Q: What chemical problem does this site pose for a binder?

A: The target is ribose 1,5-bisphosphate phosphokinase PhnN from Methylovirgula. Its site mixes greasy and aromatic surface (Trp4, Pro5, Phe70, Leu88, Leu91, Phe113, Pro114) with polar and charged groups (Arg85, Arg110, Gln111, Asn112, His115, Glu190). A binder has to cover the first without stranding the second. The binder here is a nanobody, a single antibody domain that makes contact mainly through three loops, CDR1 to CDR3.

Q: These are the two chains, each numbered sequentially from its first residue rather than by an antibody scheme.
Target: MSAWPGIFVCLVGPSGAGKDTLLRLAREKLAVEPGFSFPRRGVTRPPSAHEEHTELGEETFAEGLRDGRFALAWRAHGLGYAIGRDVLPALAAGDVVICNVSRDVIAAARQNFPHVAAVLVTASDHELARRLIARGRETSADIDQRLARNRDVFKHFVADFVIDNSGALPEAAEKLAAILRALRSAERRETAAGSMNNLI
Starting nanobody: QVQLQESGGGLVQAGGSLRLSCAASGTISALAYMGWYRQAPGKQREWVAGIARTQWTMYADFVKGRFTISRDNAKNTVFLQMNSLKPEDTAVYYCNRNVGLRGRFEAPWGKGTQVTVSS

In silico complex, binder last:
């Protein structure tokens, strides 16, 4: 048992970066290892055969916000997103908890969770465009605008860790798993804050 | 520079109660997650309880319902109500604000407040 509370890992990055795929692959690599938790998000979107989220009705989401039922909640892309309070026992037990969240949510996460890390997943503009085209819902002009906005949004974003997912998925997934293992292994040791501040 | 000042400790008999306070001075965001920690002689500092800006709480397993953390955001103050105290709760108690990775803390640790529970 850890002498410290756990850490909530915000997996962030532009659309098309492959965050959900990397998360699934890392979960598989870590499946037999203790100390990791991969909560599903609640999303106000109709059910889909291939979604790794829990569907929330819009009414259930609105009630949950009013009643304080979510550990974290946000809106993006016309949808509501929530992470349930069931992550709290995992954090109290010292687990590394990771979820795909919007970059805009990191500040709120730091107000609600004991420790927070940000992991940014990137890919080249070429690769992002290719993946967005393959999804088939945007025009070329929409894709160009989205890439430009993503570049602007992430230009000065400072993450604790960065994973480049422009190449082979297994390599990027191994990097994510290694980061999560490192975070699990880092006992929250008391350090003289002054002597260890040199790391950041 | 932010300073944290703990108070409310003392000597009590087993089964007794104490209420600890943590006041923040200087410029500090009252909107952050705050925690109580304790350190017994010869042991590492350990987490006791935490409270989100939005008022919900987490507790270490050993608390088992005996302690209640609360906060007054307007006064930049966090409290720990300790009931049903046991001799093993004897320690110096500290508060702090968690920041980022690996147990990083926003403020230097204060002097803490001594809690001594006699049998």
């Amino acid at each position: 048992m850890s002498a410290w509370p756990g850490i909530f890992v915000c997996l962030v990055g532009p659309s098309g970066a492959g965050k959900d795929t990397l998360l699934r692959l890392a979960r598989e690599k870590l499946a037999v290892e203790p100390g990791f938790s991969f909560p599903r998000r609640g999303v106000t979107r109709p059910p889909s055969a291939h979604e790794e989220h829990t569907e929330l009705g819009e009414e259930t989401f609105a009630e949950g916000l009013r009643d304080g039922r979510f550990a974290l909640a946000w809106r993006a892309h016309g949808l509501g997103y929530a992470i349930g309070r069931d992550v709290l026992p995992a954090l109290a037990a010292g687990d590394v908890v990771i979820c795909n969240v919007s970059r805009d949510v990191i500040a709120a996460a730091r107000q609600n969770f004991p420790h927070v890390a940000a992991v940014l997943v990137t890919a080249s503009d070429h690769e992002l465009a290719r993946r967005l085209i393959a999804r088939g819902r945007e025009t070329s002009a929409d894709i160009d605008q989205r890439l430009a906005r993503n570049r602007d949004v992430f230009k000065h974003f400072v993450a604790d860790f960065v994973i480049d997912n422009s190449g082979a998925l297994p390599e990027a997934a191994e990097k994510l798993a290694a980061i999560l293992r490192a975070l699990r292994s880092a006992e929250r040791r008391e350090t003289a804050a002054g002597s260890m501040n040199n790391l950041i | 520079q932010v300073q944290l000042q703990e108070s409310g400790g003392g000597l009590v008999q087993a089964g007794g109660s104490l209420r600890l306070s943590c006041a923040a001075s200087g410029t500090i965001s009252a909107l952050a997650y705050m925690g109580w920690y304790r350190q017994a002689p010869g042991k590492q500092r350990e987490w006791v309880a935490g409270i989100a800006r939005t008022q919900w709480t987490m507790y270490a397993d050993f608390v088992k319902g005996r302690f209640t953390i609360s906060r007054d955001n307007a006064k930049n103050t966090v409290f720990l109500q300790m009931n049903s105290l046991k001799p093993e709760d004897t320690a110096v108690y500290y508060c702090n604000r968690n920041v980022g990775l690996r147990g990083r803390f926003e403020a230097p640790w204060g002097k803490g407040t001594q809690v001594t529970v006699s049998s």
How are the candidates judged?

A: By computation alone: the structures are modelled, and each verdict on binding comes from a predicted score for the interface, not from a measurement. Each candidate is compared with the running best, which at first is the starting design.

Q: Begin with Y33W in CDR1 and F105V in CDR3. Tyr33 packs on the target's Phe113 and Pro114, and Phe105 on its Trp4. What happens?

A: The pair is predicted to be tolerated, with no real change, so the start remains the running best. Trp33 keeps Phe113 and Pro114 and adds a backbone-to-backbone hydrogen bond with Gln111, while Val105 loses steady contact and the pose shifts. Perhaps the gain and the loss offset each other.

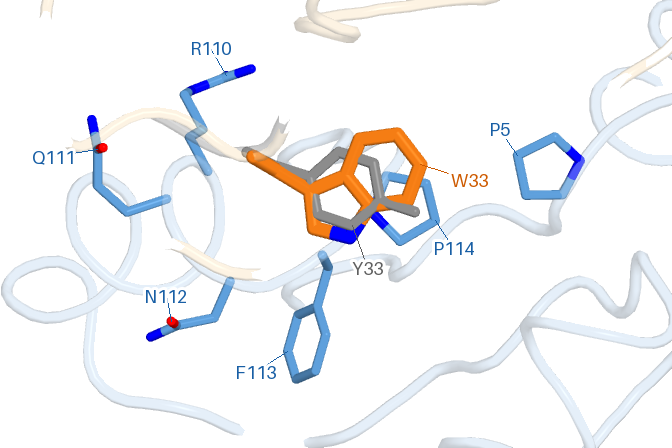
Close-up of Y33W near target residues Gln111, Phe113 and Pro114, with the old side chain gray, the new one orange and the target blue. These views use one predicted model apiece and draw its polar contacts as dashes; some don't hold up in repeat predictions, and the text doesn't count them.

Q: What about Y33G with T54N and W56D, both in CDR2? Thr54 hydrogen-bonds to Asn112, and Trp56 spreads over Phe70, Ala71, Arg85 and Leu88.

A: This is a far poorer predicted binder, and the start stays. The model finds no dependable placement, so there are no new contacts to read. Two aromatic side chains vanish at once from a largely greasy surface, which probably hurts, though the three substitutions can't be separated.

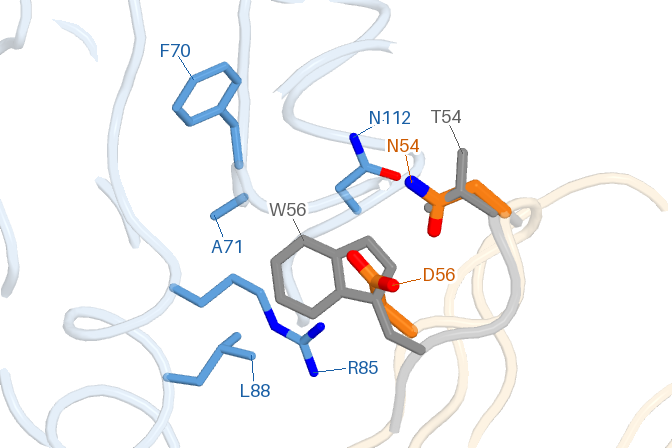
Close-up of W56D and T54N, laid onto the earlier design's pose, near target residues Phe70, Arg85, Leu88 and Asn112.

Q: Try Y33W again, now with N98Q in CDR3. Asn98 packs on Pro114 and His115, and its side chain hydrogen-bonds to the backbone of Pro114.

A: The candidate is a poorer predicted binder and is set aside. Trp33 still covers Phe113 and Pro114, but Gln98 now bonds to His115 and leaves Pro114. The pose shifts, and Arg53, Met58 and Gly100 lose contacts with Gln111, Leu88 and His115. The longer side chain at 98 may fit less well.

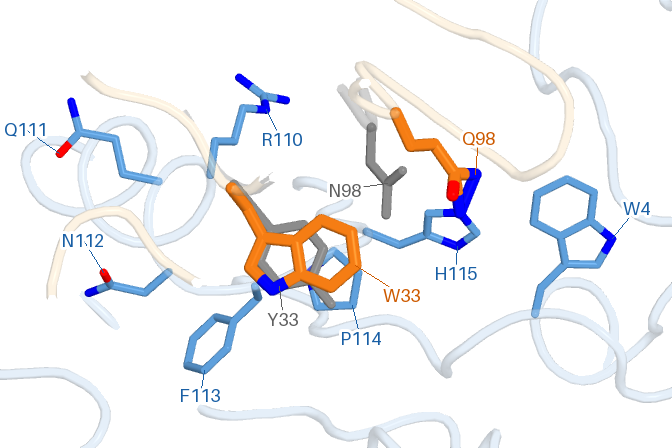
Close-up of Y33W and N98Q near target residues Phe113, Pro114 and His115.

Q: And L31P, Y33N and N98D together? Leu31 only grazes Gln111.

A: Together they are predicted to be severely damaging, so the start is kept. No reliable pose emerges. Asparagine lacks the ring that tyrosine lays on Phe113 and Pro114, a plausible contributor, but the trio hides each member's share.

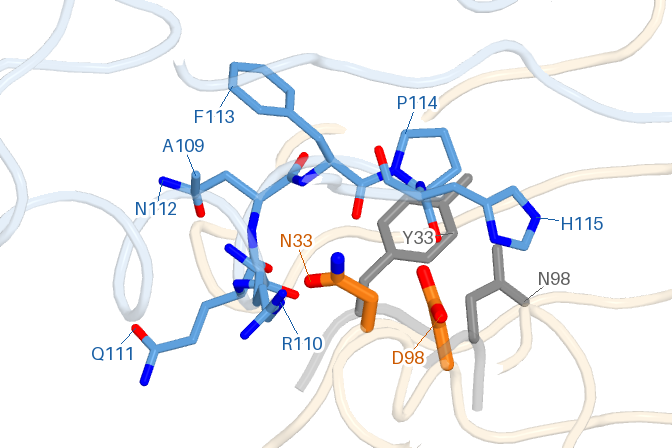
Close-up of Y33N and N98D, laid onto the earlier design's pose, near target residues Arg110, Phe113, Pro114 and His115.

Q: What if the changes are gentler: L31I with Y33F?

A: They are predicted to be tolerated, leaving the candidate level with the start, which stays. Phe33 holds Phe113 and Pro114 and also reaches Asn112, while Ile31 has no steady contact. Nearby, Trp56 gains Asn112 and Phe113 but leaves Arg85, and Met58 trades Leu88 for Ala92. At position 33 the ring seems to matter more than tyrosine's hydroxyl.

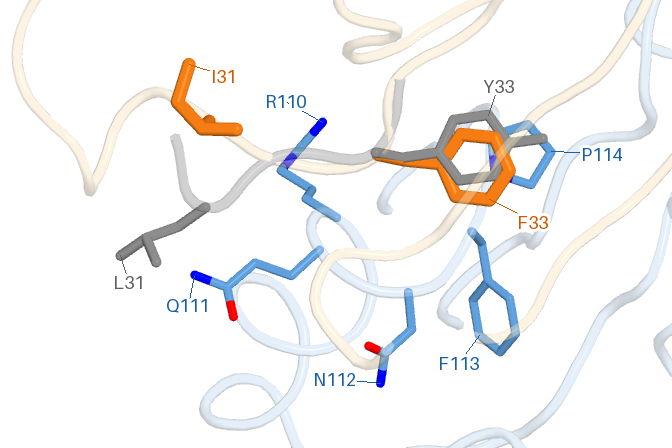
Close-up of Y33F and L31I near target residues Gln111, Asn112, Phe113 and Pro114.

Q: Does a greasy residue without a ring serve there? Take Y33I with G103S in CDR3, where Gly103 merely brushes His115 and Arg188.

A: It is a far poorer predicted binder, and the start holds its place. The modelled complex has no trustworthy arrangement. Isoleucine is hydrophobic but not aromatic, which may be the weakness, although G103S could contribute.

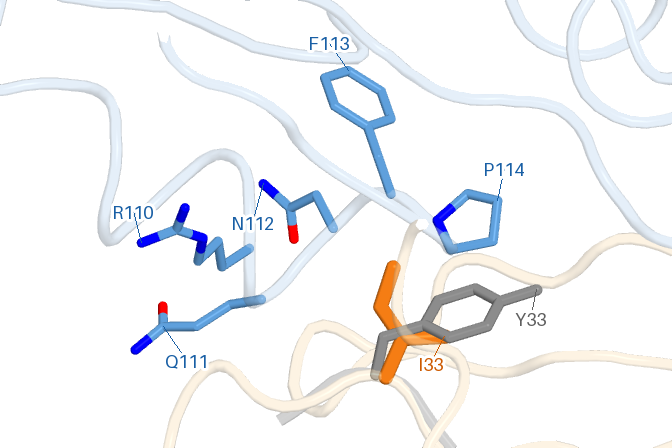
Close-up of Y33I, laid onto the earlier design's pose, near target residues Gln111, Phe113 and Pro114.

Q: Leave Tyr33 alone, then, and combine L31P with L101I and R102N in CDR3. Leu101 packs on Ala117, Asp160 and Phe161, and Arg102 on Ala186.

A: The prediction is again strongly damaging, and the start is retained. With no confident placement, the contacts can't say which substitution is responsible. Proline stiffens a backbone, so it may disturb CDR1, but that is only one possibility.

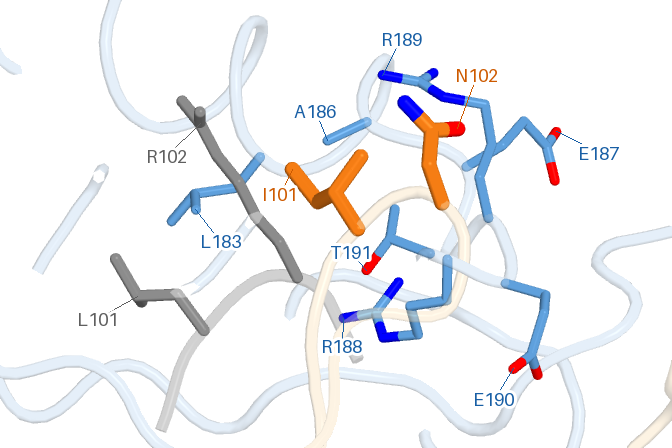
Close-up of L101I and R102N, laid onto the earlier design's pose, near target residues Leu183, Ala186 and Glu190.

Q: How about Y33I with R102M?

A: This candidate is also a much poorer predicted binder, and the start remains. The pose is too uncertain to interpret. Ile33 now appears in two such results with different partners, which fits a need for an aromatic ring without proving it.

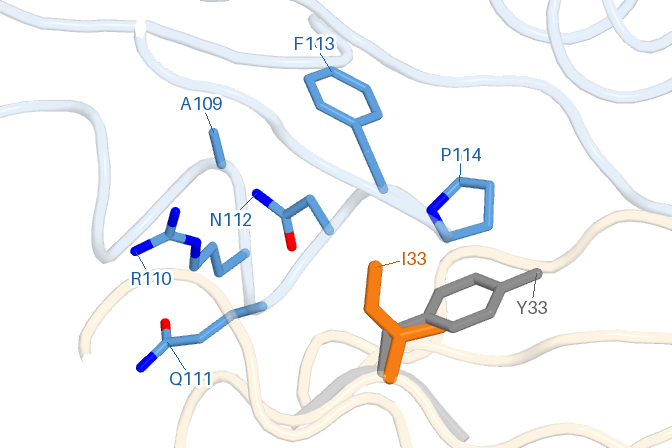
Close-up of Y33I, laid onto the earlier design's pose, near target residues Arg110, Phe113 and Pro114.

Q: Next, A32G in CDR1 and R53K in CDR2. Ala32 barely reaches Gln111; Arg53 packs on Gln111 and pairs with it backbone to backbone.

A: The pair is predicted to be advantageous, and Gly32 and Lys53 are carried forward in a new running best. Lys53 keeps the backbone pairing but not the packing. As the pose shifts, Tyr33 gains Asn112, and Val99 gains His115 and a backbone pairing with Pro114; Asn98 and Gly100 lose contacts with His115. The benefit seems to come from this resettling rather than from new contacts by the substituted residues.

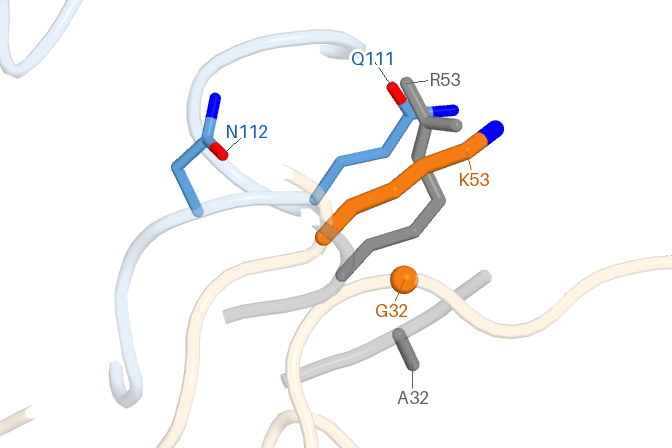
Close-up of R53K and A32G near target residues Gln111 and Asn112.

Q: On that background, what do Y59L in CDR2 and R97Y in CDR3 do? Tyr59 skims Ala92, and Arg97 has no steady target contact.

A: They make a poorer predicted binder, so the running best is unchanged. Leu59 still skims Ala92 and Tyr97 touches nothing steadily. The one recorded loss is Val99's backbone pairing with Pro114, and the contacts don't really explain the result.

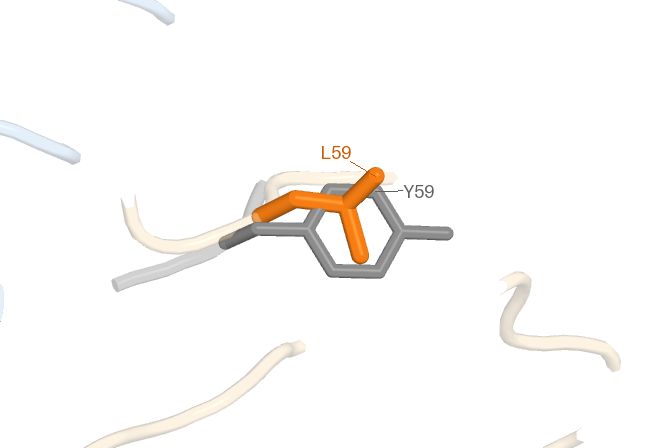
Close-up of Y59L, with no target residue close enough to be drawn.

Q: Consider N98R with V99P. Asn98 packs on Pro114; Val99 packs on His115, and its backbone bonds to both residues.

A: Together these are predicted to be damaging, and the running best stays. Arg98 lands beside the target's Arg110, Pro99 keeps only its packing on His115, and Trp47 gains Trp4 as the pose shifts. Repulsion between the two positive charges is a likely cost.

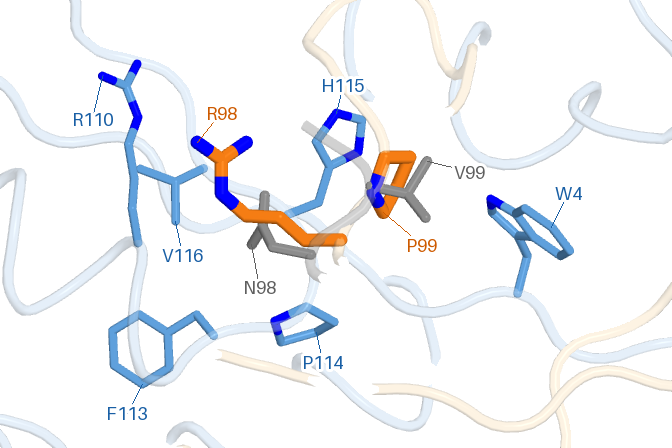
Close-up of N98R and V99P near target residues Arg110, Pro114 and His115.

Q: Could a negative charge suit Arg85? Test W56E with N98D and F105Y. Trp56 now packs on Gly68, Ala71, Arg85 and Leu88, and Phe105 on Asn197.

A: It is a poorer predicted binder, and the running best is kept. Glu56 does form a salt bridge with Arg85 and still touches Leu88, but Asp98 only grazes Pro114 and His115, Tyr105 has no steady contact, and Val99 loses its pairing with Pro114. One salt bridge probably doesn't repay the lost aromatic surface, though three substitutions share the result.

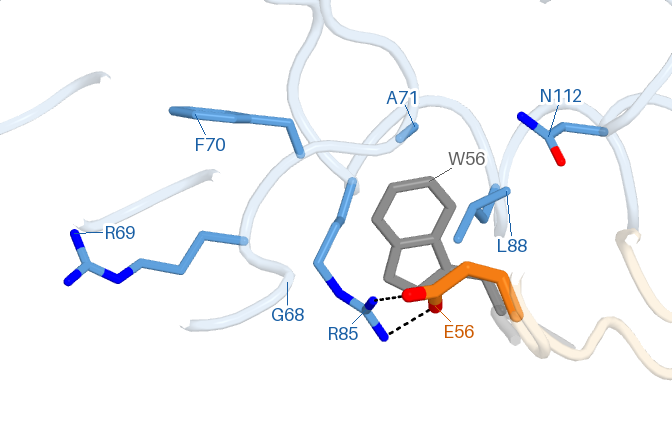
Close-up of W56E near target residues Gly68, Ala71, Arg85 and Leu88.

Q: What of G103F and R104S in CDR3? Gly103 lacks steady contact, and Arg104 just grazes Met196 and Asn197.

A: They are predicted to be tolerated, with no clear gain, so nothing is carried forward. Phe103 lightly touches His115, Arg188 and Thr191, Ser104 touches nothing steadily, and the pose shifts. Neither position seems to carry much of the interface in this background.

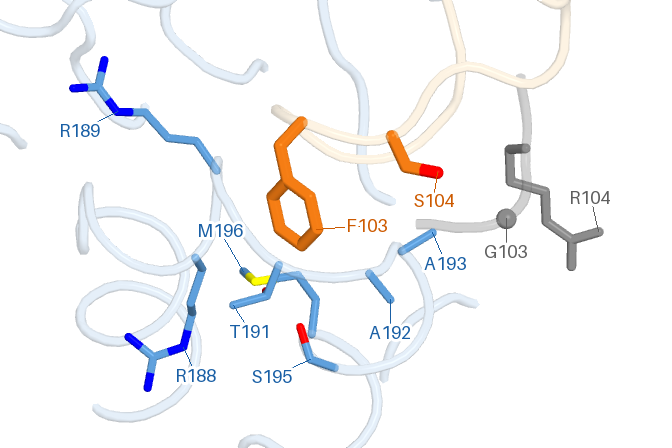
Close-up of G103F and R104S, with the old binder laid onto the new pose, near target residues Arg188, Thr191 and Met196.

Q: Would flexible methionine do at 33? Take Y33M with N98E. Tyr33 now packs on Asn112, Phe113 and Pro114 and pairs with Gln111 through the backbone.

A: The candidate is a far poorer predicted binder, and the running best stands. The model gives no firm pose. Methionine is greasy but has no ring, which may matter, though Glu98 can't be cleared.

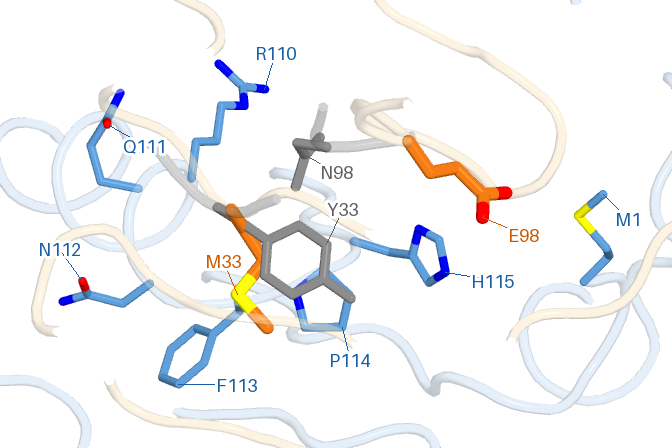
Close-up of Y33M and N98E near target residues Gln111, Phe113, Pro114 and His115.

Q: Now Y33W returns, with T54N and G103D. Thr54 still hydrogen-bonds to Asn112, and Gly103 is still free of steady contact.

A: This is a better predicted binder, and Trp33, Asn54 and Asp103 join Gly32 and Lys53 in the running best. Trp33 adds Pro5 while keeping Phe113, Pro114 and the Gln111 pairing. Asn54 only grazes Asn112, and Asp103 touches nothing steadily. Trp47 gains Trp4, Met58 gains Leu91 and Ala92, and Val99 loses its pairing with Pro114. Tryptophan's larger aromatic surface is a likely help, but the trio isn't separated.

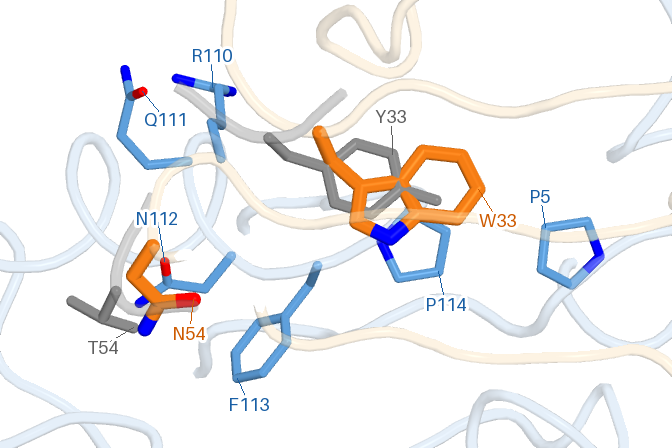
Close-up of Y33W and T54N near target residues Pro5, Gln111, Asn112, Phe113 and Pro114.

Q: Try N98Q, G100S and L101Y in CDR3. Asn98 packs on Pro114, and its side chain bonds to the backbone of Arg110 and Phe113; Gly100 grazes Arg110; Leu101 packs on Asp160, Phe161 and Leu183.

A: The set is predicted to be tolerated, no better and no worse, so the running best is unchanged. Gln98 packs on Arg110 and Pro114 without those bonds. Tyr101 keeps Leu101's contacts and adds Ile7, Ala117 and a backbone pairing with Val116, while Trp33 leaves Pro5. The larger Tyr101 may compensate for losses elsewhere.

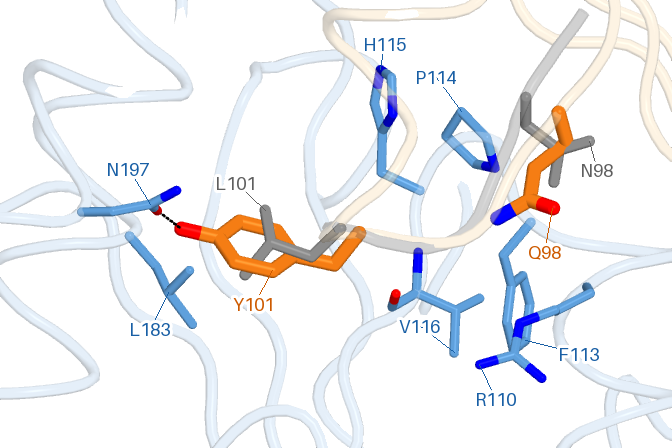
Close-up of L101Y and N98Q near target residues Arg110, Pro114, Val116 and Leu183.

Q: What if Trp33 goes back to tyrosine, as W33Y with G32D and Y59V? Gly32 grazes Arg110 and Gln111, and Tyr59 grazes Ala92.

A: It is a poorer predicted binder, and the running best is retained. Tyr33 regains Asn112 but gives up Pro5, Asp32 packs on Gln111, Val59 still grazes Ala92, and Met58 loses Leu91. The smaller aromatic surface at 33 may contribute, with the other two substitutions as possible causes.

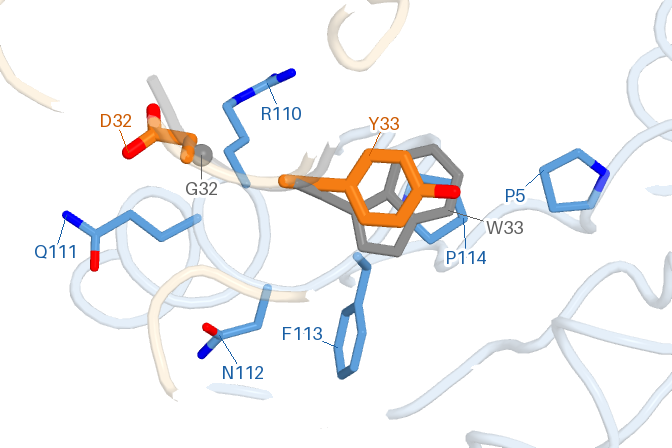
Close-up of W33Y and G32D near target residues Pro5, Gln111, Asn112, Phe113 and Pro114.

Q: Which design stands as the overall best?

A: The one combining A32G, R53K, Y33W, T54N and G103D. It is a far better predicted binder than the start, though its modelled interface earns only moderate confidence.
Final nanobody: QVQLQESGGGLVQAGGSLRLSCAASGTISALGWMGWYRQAPGKQREWVAGIAKNQWTMYADFVKGRFTISRDNAKNTVFLQMNSLKPEDTAVYYCNRNVGLRDRFEAPWGKGTQVTVSS

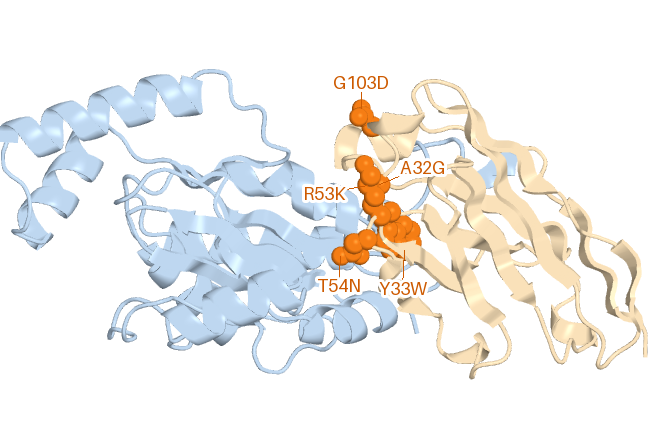
The whole final complex, with the target pale blue, the binder pale orange and the side chains that differ from the start shown as orange spheres.

Q: What, then, does this target want from a binder?

A: The predictions favor an aromatic side chain at 33, against Phe113 and Pro114. Tyrosine, phenylalanine and tryptophan all give usable poses there, and tryptophan can add Pro5, though its benefit depends on context. Glycine, asparagine, isoleucine and methionine all appear in far poorer candidates, always with partners. At 56, they favor keeping tryptophan across Ala71, Arg85 and Leu88; both acidic replacements come in poorer combinations, even when one gains a salt bridge.

Asparagine looks the safest choice at 98, beside Pro114. Acidic residues and arginine there occur only in poorer candidates, and glutamine in one poorer and one neutral. At 101, a sizeable hydrophobic or aromatic side chain suits the pocket near Phe161: leucine serves, and tyrosine is tolerated in company. Lysine at 53 can keep the backbone pairing with Gln111, and glycine at 32 accompanies it in an improvement, their shares unresolved. Position 103 makes little contact and accepts phenylalanine or aspartate in some combinations. Proline at 31 is best avoided, with the caution that both of its poor results include other substitutions.